Designing a minibinder against an actinomycete anti-anti-sigma factor

A phenylalanine on one of the target's helices was the landmark of this site, with a second phenylalanine and some acidic residues in nearby loops. The target was an anti-anti-sigma factor from Actinomycetes, possibly a single domain of it, and the binder had 92 residues. Every structure and binding effect described here was computed, not measured.

Target sequence: MDPGSVHVLYEPRATRVVLTGEIDAELGPDLLEAAEDALSSGRPVQVDAHHVTFMDSTGLAFLARLASRSKAHRVTLIRPPAVVKFLIETTNIVQLLDVVDEEPGLTSAAARTADDDGPQPA

Starting binder: SRRVLLEIAFFFARFAREVRRAEREGRDAEGSLTLSERSNSYRLDLSFRRDGRTETVSLEAQKDGRTLTATADAKDYFEEAQERVRDFFLSQ

Structure prediction before any mutation:
């Protein structure tokens, strides 16, 4: 059997949560642990959803938990497939997330945040 | 309502998973959803068919006697079909 998976990677500037495959109730305990690990890391949380093939209420609850509990930084959701996009739009949790269609850092300077280096006027 | 829209979204997700299995197994696939909320009755039937090289998805949505039908290439299925069903069930 090849169920879904969740992995937490601690990177220098972010905590990356990688979701793969079918995200359902069988993954529930691992998702709870990953959410707690990511939220306690003190770093911005990035959820990589590029290889998700299925999601139900379990995966949606995981995203909602991260989005609502990440106080210091908005959670980034990276390359979500259509199935994930429709779920987060239907529940309106998309309002609490930064959804990107490319890996962070591959986006042009025009996508920079308020604390990024801006061009120097001058 | 939001409950009906969520059930539709979950159903489309389950059907997409079934279509991927059907593609690997070389077969057709079908799925049905029936919901009631207050005084409204909703039904959604999806089918995936292989006909030679062509793969299509067909839908039939019913709300209180009104019917929407549509067919599309499987590669374009989820975004257009799901939006059309959503709009159809929200109308009236």
């Amino acid at each position: 059997m090849d169920p879904g998976s969740v992995h937490v990677l601690y990177e220098p500037r972010a905590t990356r949560v990688v979701l793969t495959g079918e995200i359902d109730a069988e993954l529930g305990p691992d998702l709870l642990e990953a959410a707690e690990d990511a939220l306690s890391s003190g770093r911005p949380v990035q959820v990589d959803a590029h290889h998700v093939t299925f999601m139900d209420s379990t995966g949606l609850a995981f995203l909602a938990r991260l989005a609502s509990r990440s106080k210091a930084h908005r959670v980034t959701l990276i390359r979500p497939p259509a199935v994930v996009k429709f779920l987060i739009e239907t529940t309106n949790i998309v309002q609490l997330l930064d959804v990107v269609d490319e890996e962070p850092g591959l986006t042009s300077a025009a996508a920079r945040t308020a604390d990024d280096d801006g061009p120097q006027p001058a | 309502s939001r409950r009906v829209l969520l059930e539709i979204a979950f159903f489309f997700a389950r059907f997409a998973r079934e279509v991927r299995r059907a593609e690997r197994e070389g077969r057709d696939a079908e799925g049905s959803l029936t919901l009631s909320e207050r005084s409204n009755s909703y039904r959604l039937d999806l089918s995936f068919r292989r006909d030679g090289r062509t793969e299509t998805v067909s839908l039939e949505a019913q709300k209180d006697g009104r019917t929407l039908t549509a067919t599309a290439d499987a590669k374009d299925y989820f975004e257009e079909a799901q939006e059309r069903v959503r709009d159809f069930f929200l109308s009236q």

The binder's first helix made most of the starting contacts: L6 against target T90 and T91, F10 against target D56, S57 and L87, and A13, R14 and R17 against target F54. R17 also formed a salt bridge with target E22. From the second helix, Q82 and E83 leaned on the landmark, target F86. Each mutant was built on and compared with the baseline, meaning the best design so far. All edits were to the binder.

Due to Q62E/F78V, the predicted interaction was reinforced, and this mutant became the baseline. Neither position 62, on the third strand, nor 78, on the second helix, touched the target steadily before or after, so the contacts did not explain the gain.

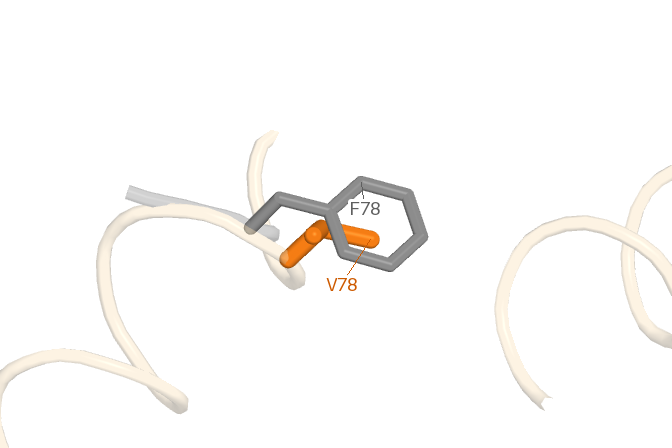
F78V, with the old side chain gray and the new one orange; target residues, blue in these close-ups, are too distant to appear. These views use one predicted model apiece and draw its polar contacts as dashes; the text counts only contacts that most of the models share.

The binding outlook for F10L/N40E was strongly negative. Leucine kept the phenylalanine's contacts with target D56 and L87 but lost S57, perhaps because it was too small to cover the patch. Position 40, on the second strand, stayed clear of the target, while binder R21 picked up target M1.

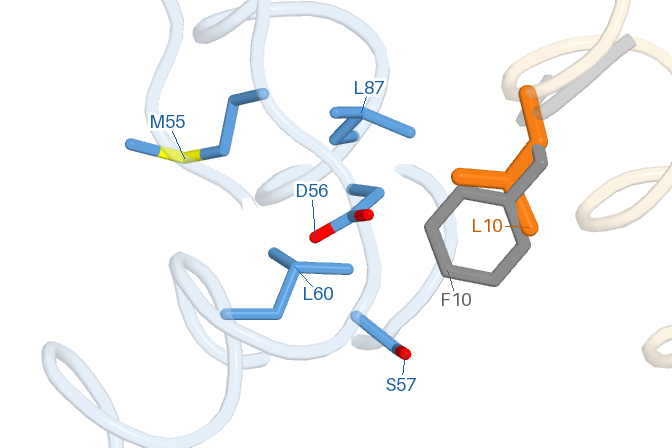
F10L with target M55, D56, S57, L60 and L87.

From what the model said, A16E likely diminished binding greatly. The first-helix alanine had made no steady contact, yet the glutamate mutant could not be placed confidently on the target. No lost contact accounted for that.

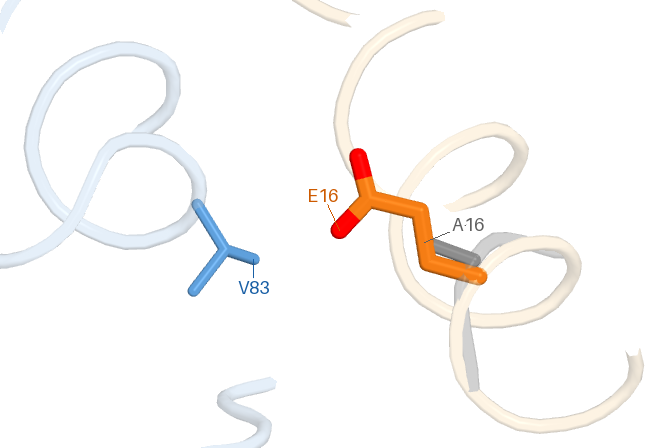
A16E overlaid on the baseline pose, with target V83.

When it came to F10L/R24A/S36D, predicted binding got much worse, and no reliable complex emerged. The mutant gave up the ring at 10 and an arginine that had rested on target M1, while first-strand S36 had been outside the interface. Their separate effects could not be untangled.

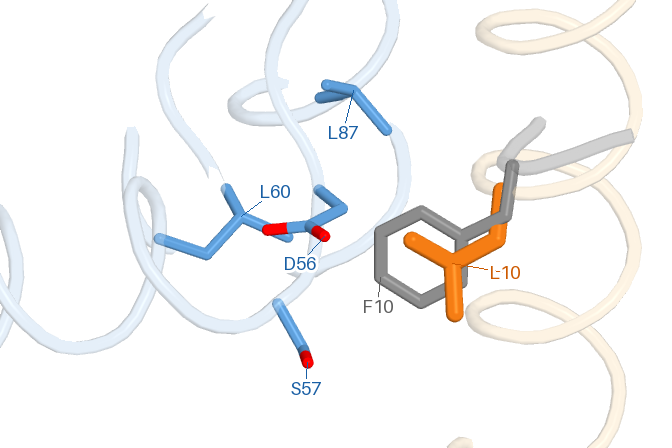
F10L with target D56, S57, L60 and L87.

With L5S, the modelled interaction was badly undermined, leaving the binding mode uncertain. L5 had only grazed target T90. Serine is small, polar and a poorer helix former, so it may have weakened the first helix or its packing within the binder.

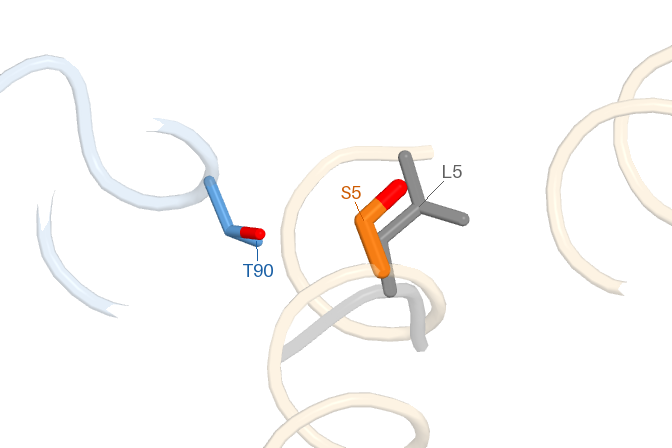
L5S overlaid on the baseline pose, with target T90.

For A9V/Q82W, the binding forecast was sharply negative, with no trustworthy pose. A9 had brushed target L87 and T90, and Q82 had lain against target F86. Both replacements added bulk, so crowding at either position was plausible.

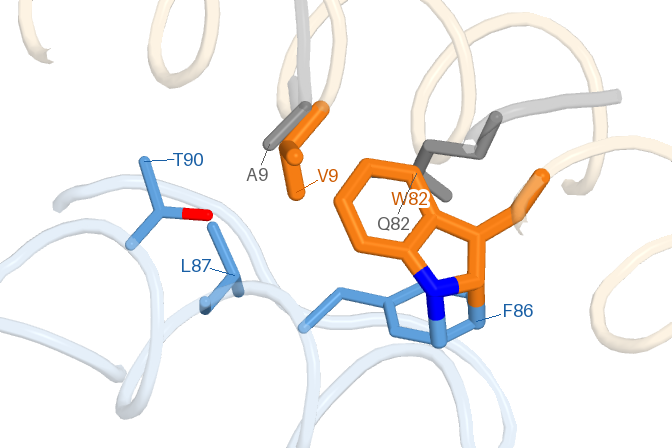
A9V/Q82W with target F86, L87 and T90.

According to the model, A13M likely weakened binding a great deal. The alanine had sat against target F54, and with methionine the complex lost any dependable arrangement. A lone methyl group probably let the helix approach more closely than a long side chain could.

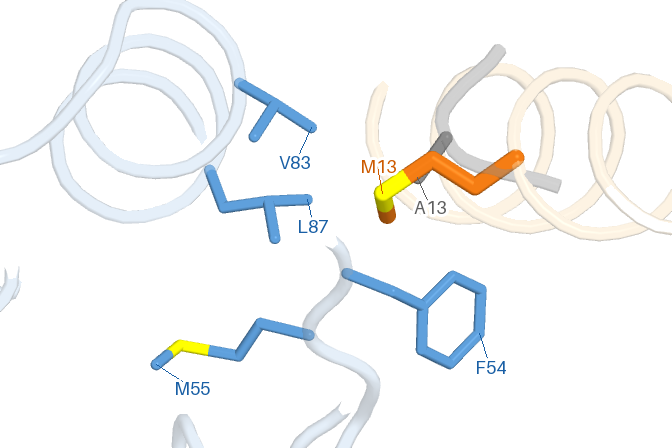
A13M with target F54, M55, V83 and L87.

As for A9R/R17I/E79Q, expected binding fell steeply, and the pose became uncertain. Arginine put a large charged group where A9 had skimmed target L87, and isoleucine could not keep R17's salt bridge to target E22. Second-helix E79 had touched target A82 and F86. Any of these edits might have contributed.

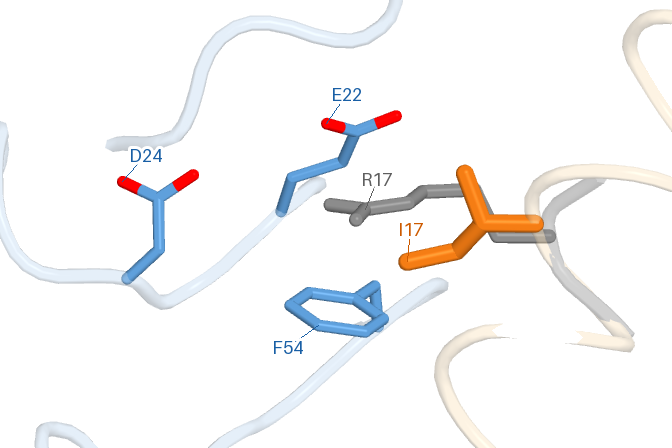
R17I overlaid on the baseline pose, with target E22, D24 and F54.

Thanks to A72V, the computed interaction was strengthened, and the edit joined the baseline. This fourth-strand position made no steady target contact as either residue. Elsewhere, binder A9 settled onto target L87, A13 onto target V83 and V78 onto target A82. The larger valine may have adjusted how the binder's helices were supported.

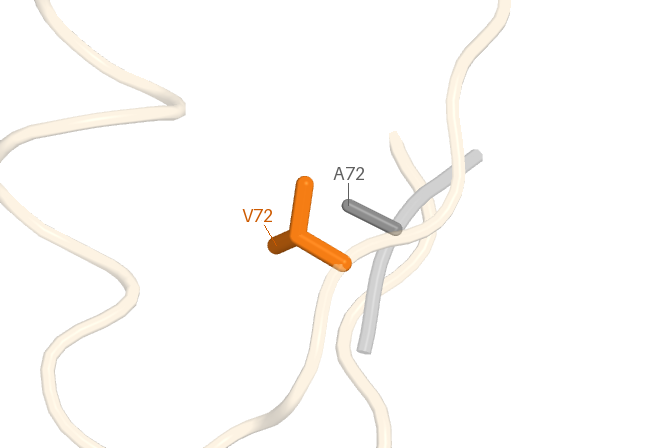
A72V, with no target residue near enough to show.

The binding outlook for Q82A was likely negative. Alanine still touched target F86, as glutamine had, and binder F12 gained a contact there too. However, A9 shifted from target L87 to T90, and A13 lost target V83, suggesting a less favorable seating of the first helix.

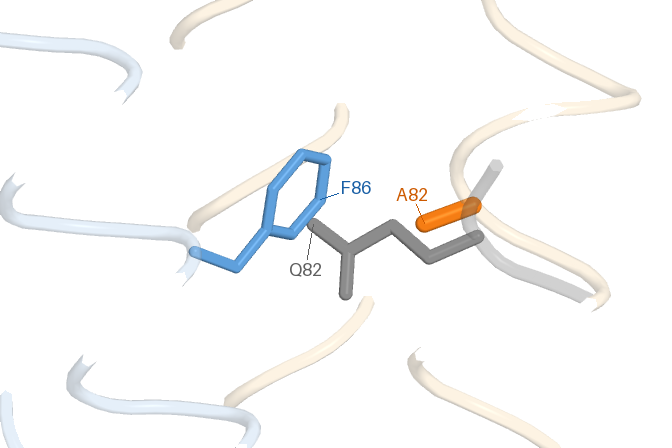
Q82A with target F86.

By the model's account, A13F/R14V likely reduced binding severely, and no convincing pose was found. A13 had fitted against target F54 and V83, and R14 against F54. As with methionine, a bulky residue at 13 may not have fitted, though losing the arginine could also have mattered.

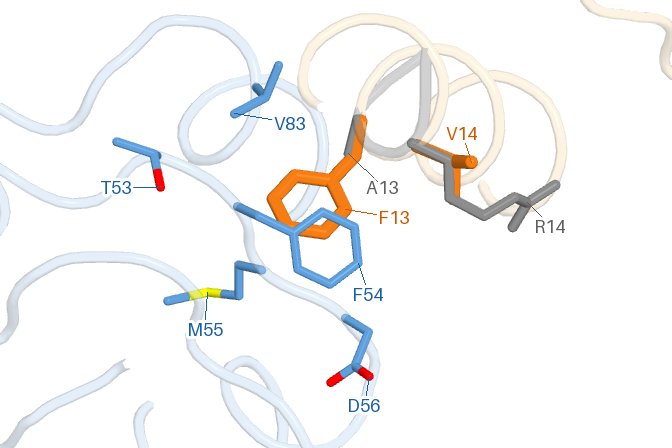
A13F/R14V overlaid on the baseline pose, with target T53, F54, M55, D56 and V83.

With R50K, predicted binding stayed about where it was, and the baseline was kept. The edit preserved the positive charge at a second-strand position where neither residue engaged the target.

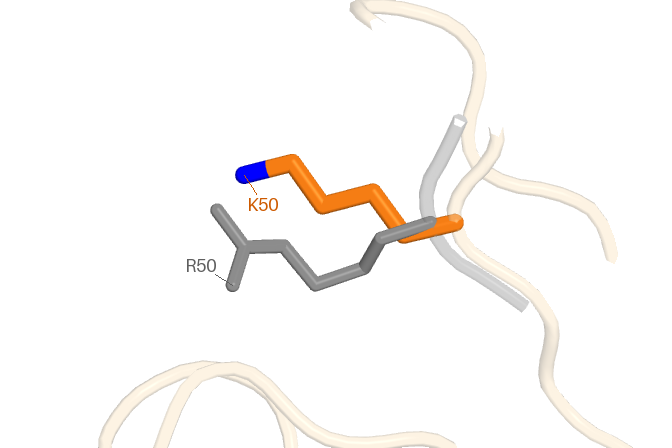
R50K, with no target residue in range.

Due to F12L/R86K, the predicted interaction was greatly undermined. F12 had grazed target V83, whereas leucine lay on target F86. Binder R86 had brushed that same ring, and lysine brushed both it and target E89. Binder Q82 gained a hydrogen bond to the backbone of target A82, but A9 lost target L87. These mixed changes did not clearly explain so large a drop.

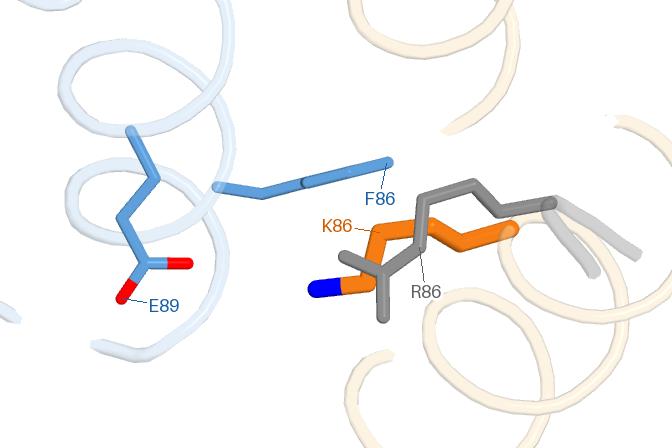
R86K with target F86 and E89.

For F10L alone, the binding outlook was very poor, with no credible complex. In this baseline the phenylalanine had spanned target D56, S57, L60 and L87. With no other edit involved, the result suggested that the broad, flat ring helped hold this baseline in place.

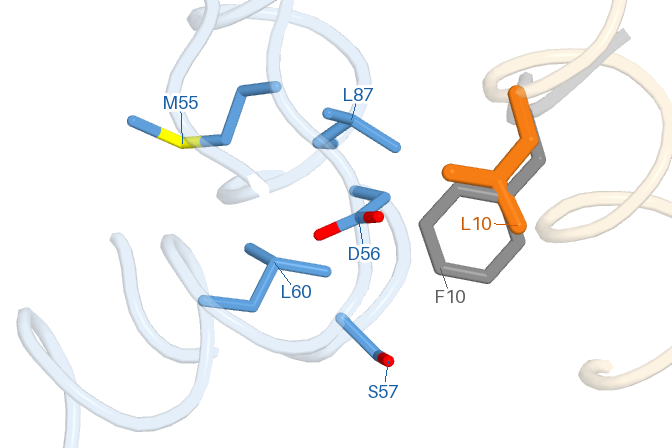
F10L with target M55, D56, S57, L60 and L87.

From what the model said, E23R/Y77W/Q82A likely enhanced binding greatly, and all three edits entered the baseline. Positions 23 and 77, on the first and second helices, made no steady target contact before or after. Position 82 stayed on target F86, and binder I8 and F12 joined it, enclosing the ring in nonpolar side chains. Binder R20 lost its hydrogen bond to the backbone of target T53. Since Q82A alone had hurt, the gain apparently depended on one or both of its companions.

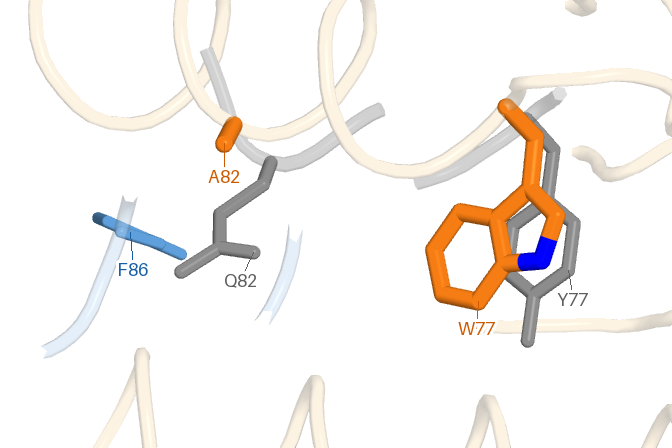
Q82A and Y77W with target F86.

When it came to F10L/A16E/E60V, modelled binding held roughly level, so the baseline stood. Leucine kept target D56 and L87 but lost S57 and L60. Position 16 gave up a faint touch on target V83, third-strand position 60 stayed out of contact, and binder L5 replaced L6 on target T90. F10L and A16E had each been very costly alone, so the newer baseline or E60V may have cushioned them.

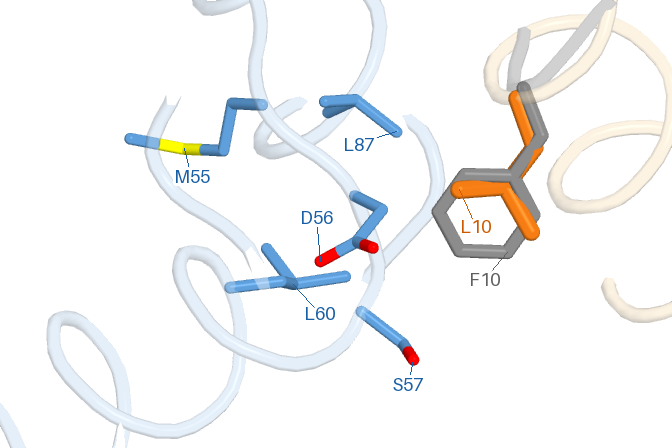
F10L with target M55, D56, S57, L60 and L87.

With F12W/R14M/A82E, the computed interaction was heavily undermined. Positions 12 and 82 remained on target F86, and methionine packed on target F54, which R14 had by then only skimmed. Binder R20 regained its hydrogen bond to target T53, while L6 lost target T90. The new glutamate sat near target E89, making repulsion a plausible contributor, though it was not tested alone.

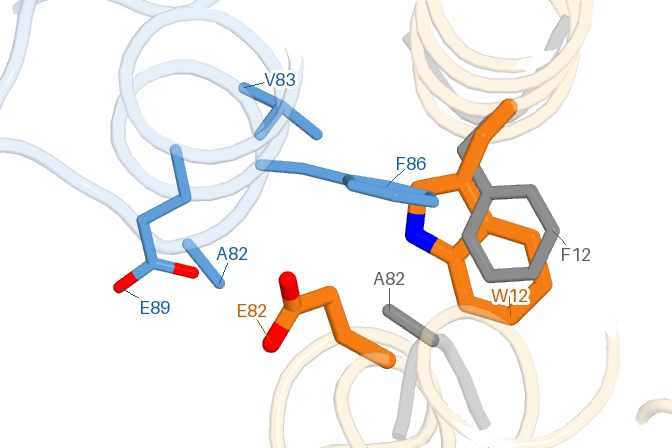
A82E and F12W with target A82, V83, F86 and E89.

The binding forecast for R17Y/V78I was strongly negative, and no pose could be trusted. R17 had paired with target E22 and lain across target F54, and tyrosine lacked the charge for that pairing. Isoleucine added bulk where V78 had met target A82 and V83. Either edit could have been responsible.

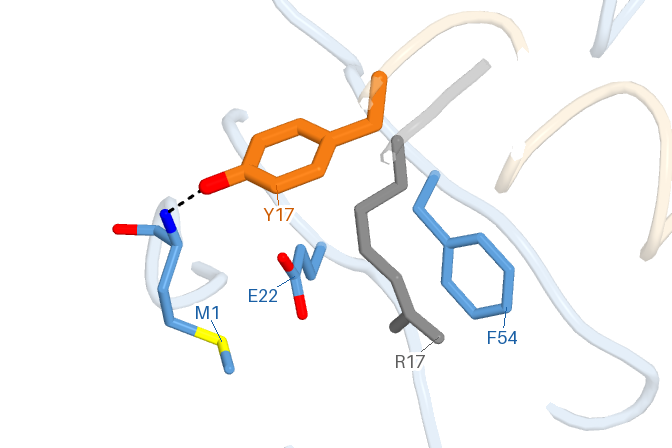
R17Y with target M1, E22 and F54.

The best design overall carried E23R/Q62E/A72V/Y77W/F78V/Q82A. Its predicted binding was far better than that of the start, and its interface was modelled with confidence.

Final binder: SRRVLLEIAFFFARFAREVRRARREGRDAEGSLTLSERSNSYRLDLSFRRDGRTETVSLEAEKDGRTLTATVDAKDWVEEAAERVRDFFLSQ

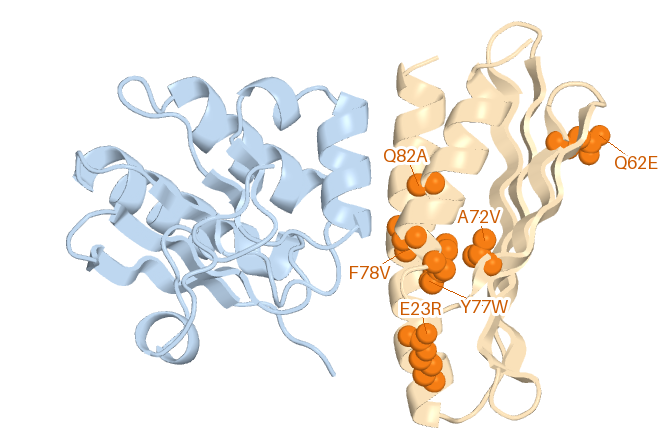
The final complex, with the target pale blue, the binder pale orange and side chains that differ from the start as orange spheres.

The predictions favored a close, largely nonpolar wrap around target F86, supplied by binder I8, A9, F12 and A82, with binder R86 also touching the ring and pairing with target E89. Alanine at 82 helped only as part of a combination. Phenylalanine suited position 10, covering target D56, S57, L60 and L87, although leucine was tolerated in one background. Binder L6 on target T90 and T91, and V78 on target A82 and V83, extended the packing. At the loop end, the model favored a small A13 against target F54 and positive charge toward target E22, supplied by R17 and R21.

The predictions argued against bulk at 13 and serine at 5. Less directly, because these came with other edits, they disfavored enlarging A9, removing the charge at 17 and placing an acid near target E89. Positions without steady target contact also mattered, as A72V showed, so the favored binder combined these interface side chains with a scaffold that appeared to seat them well.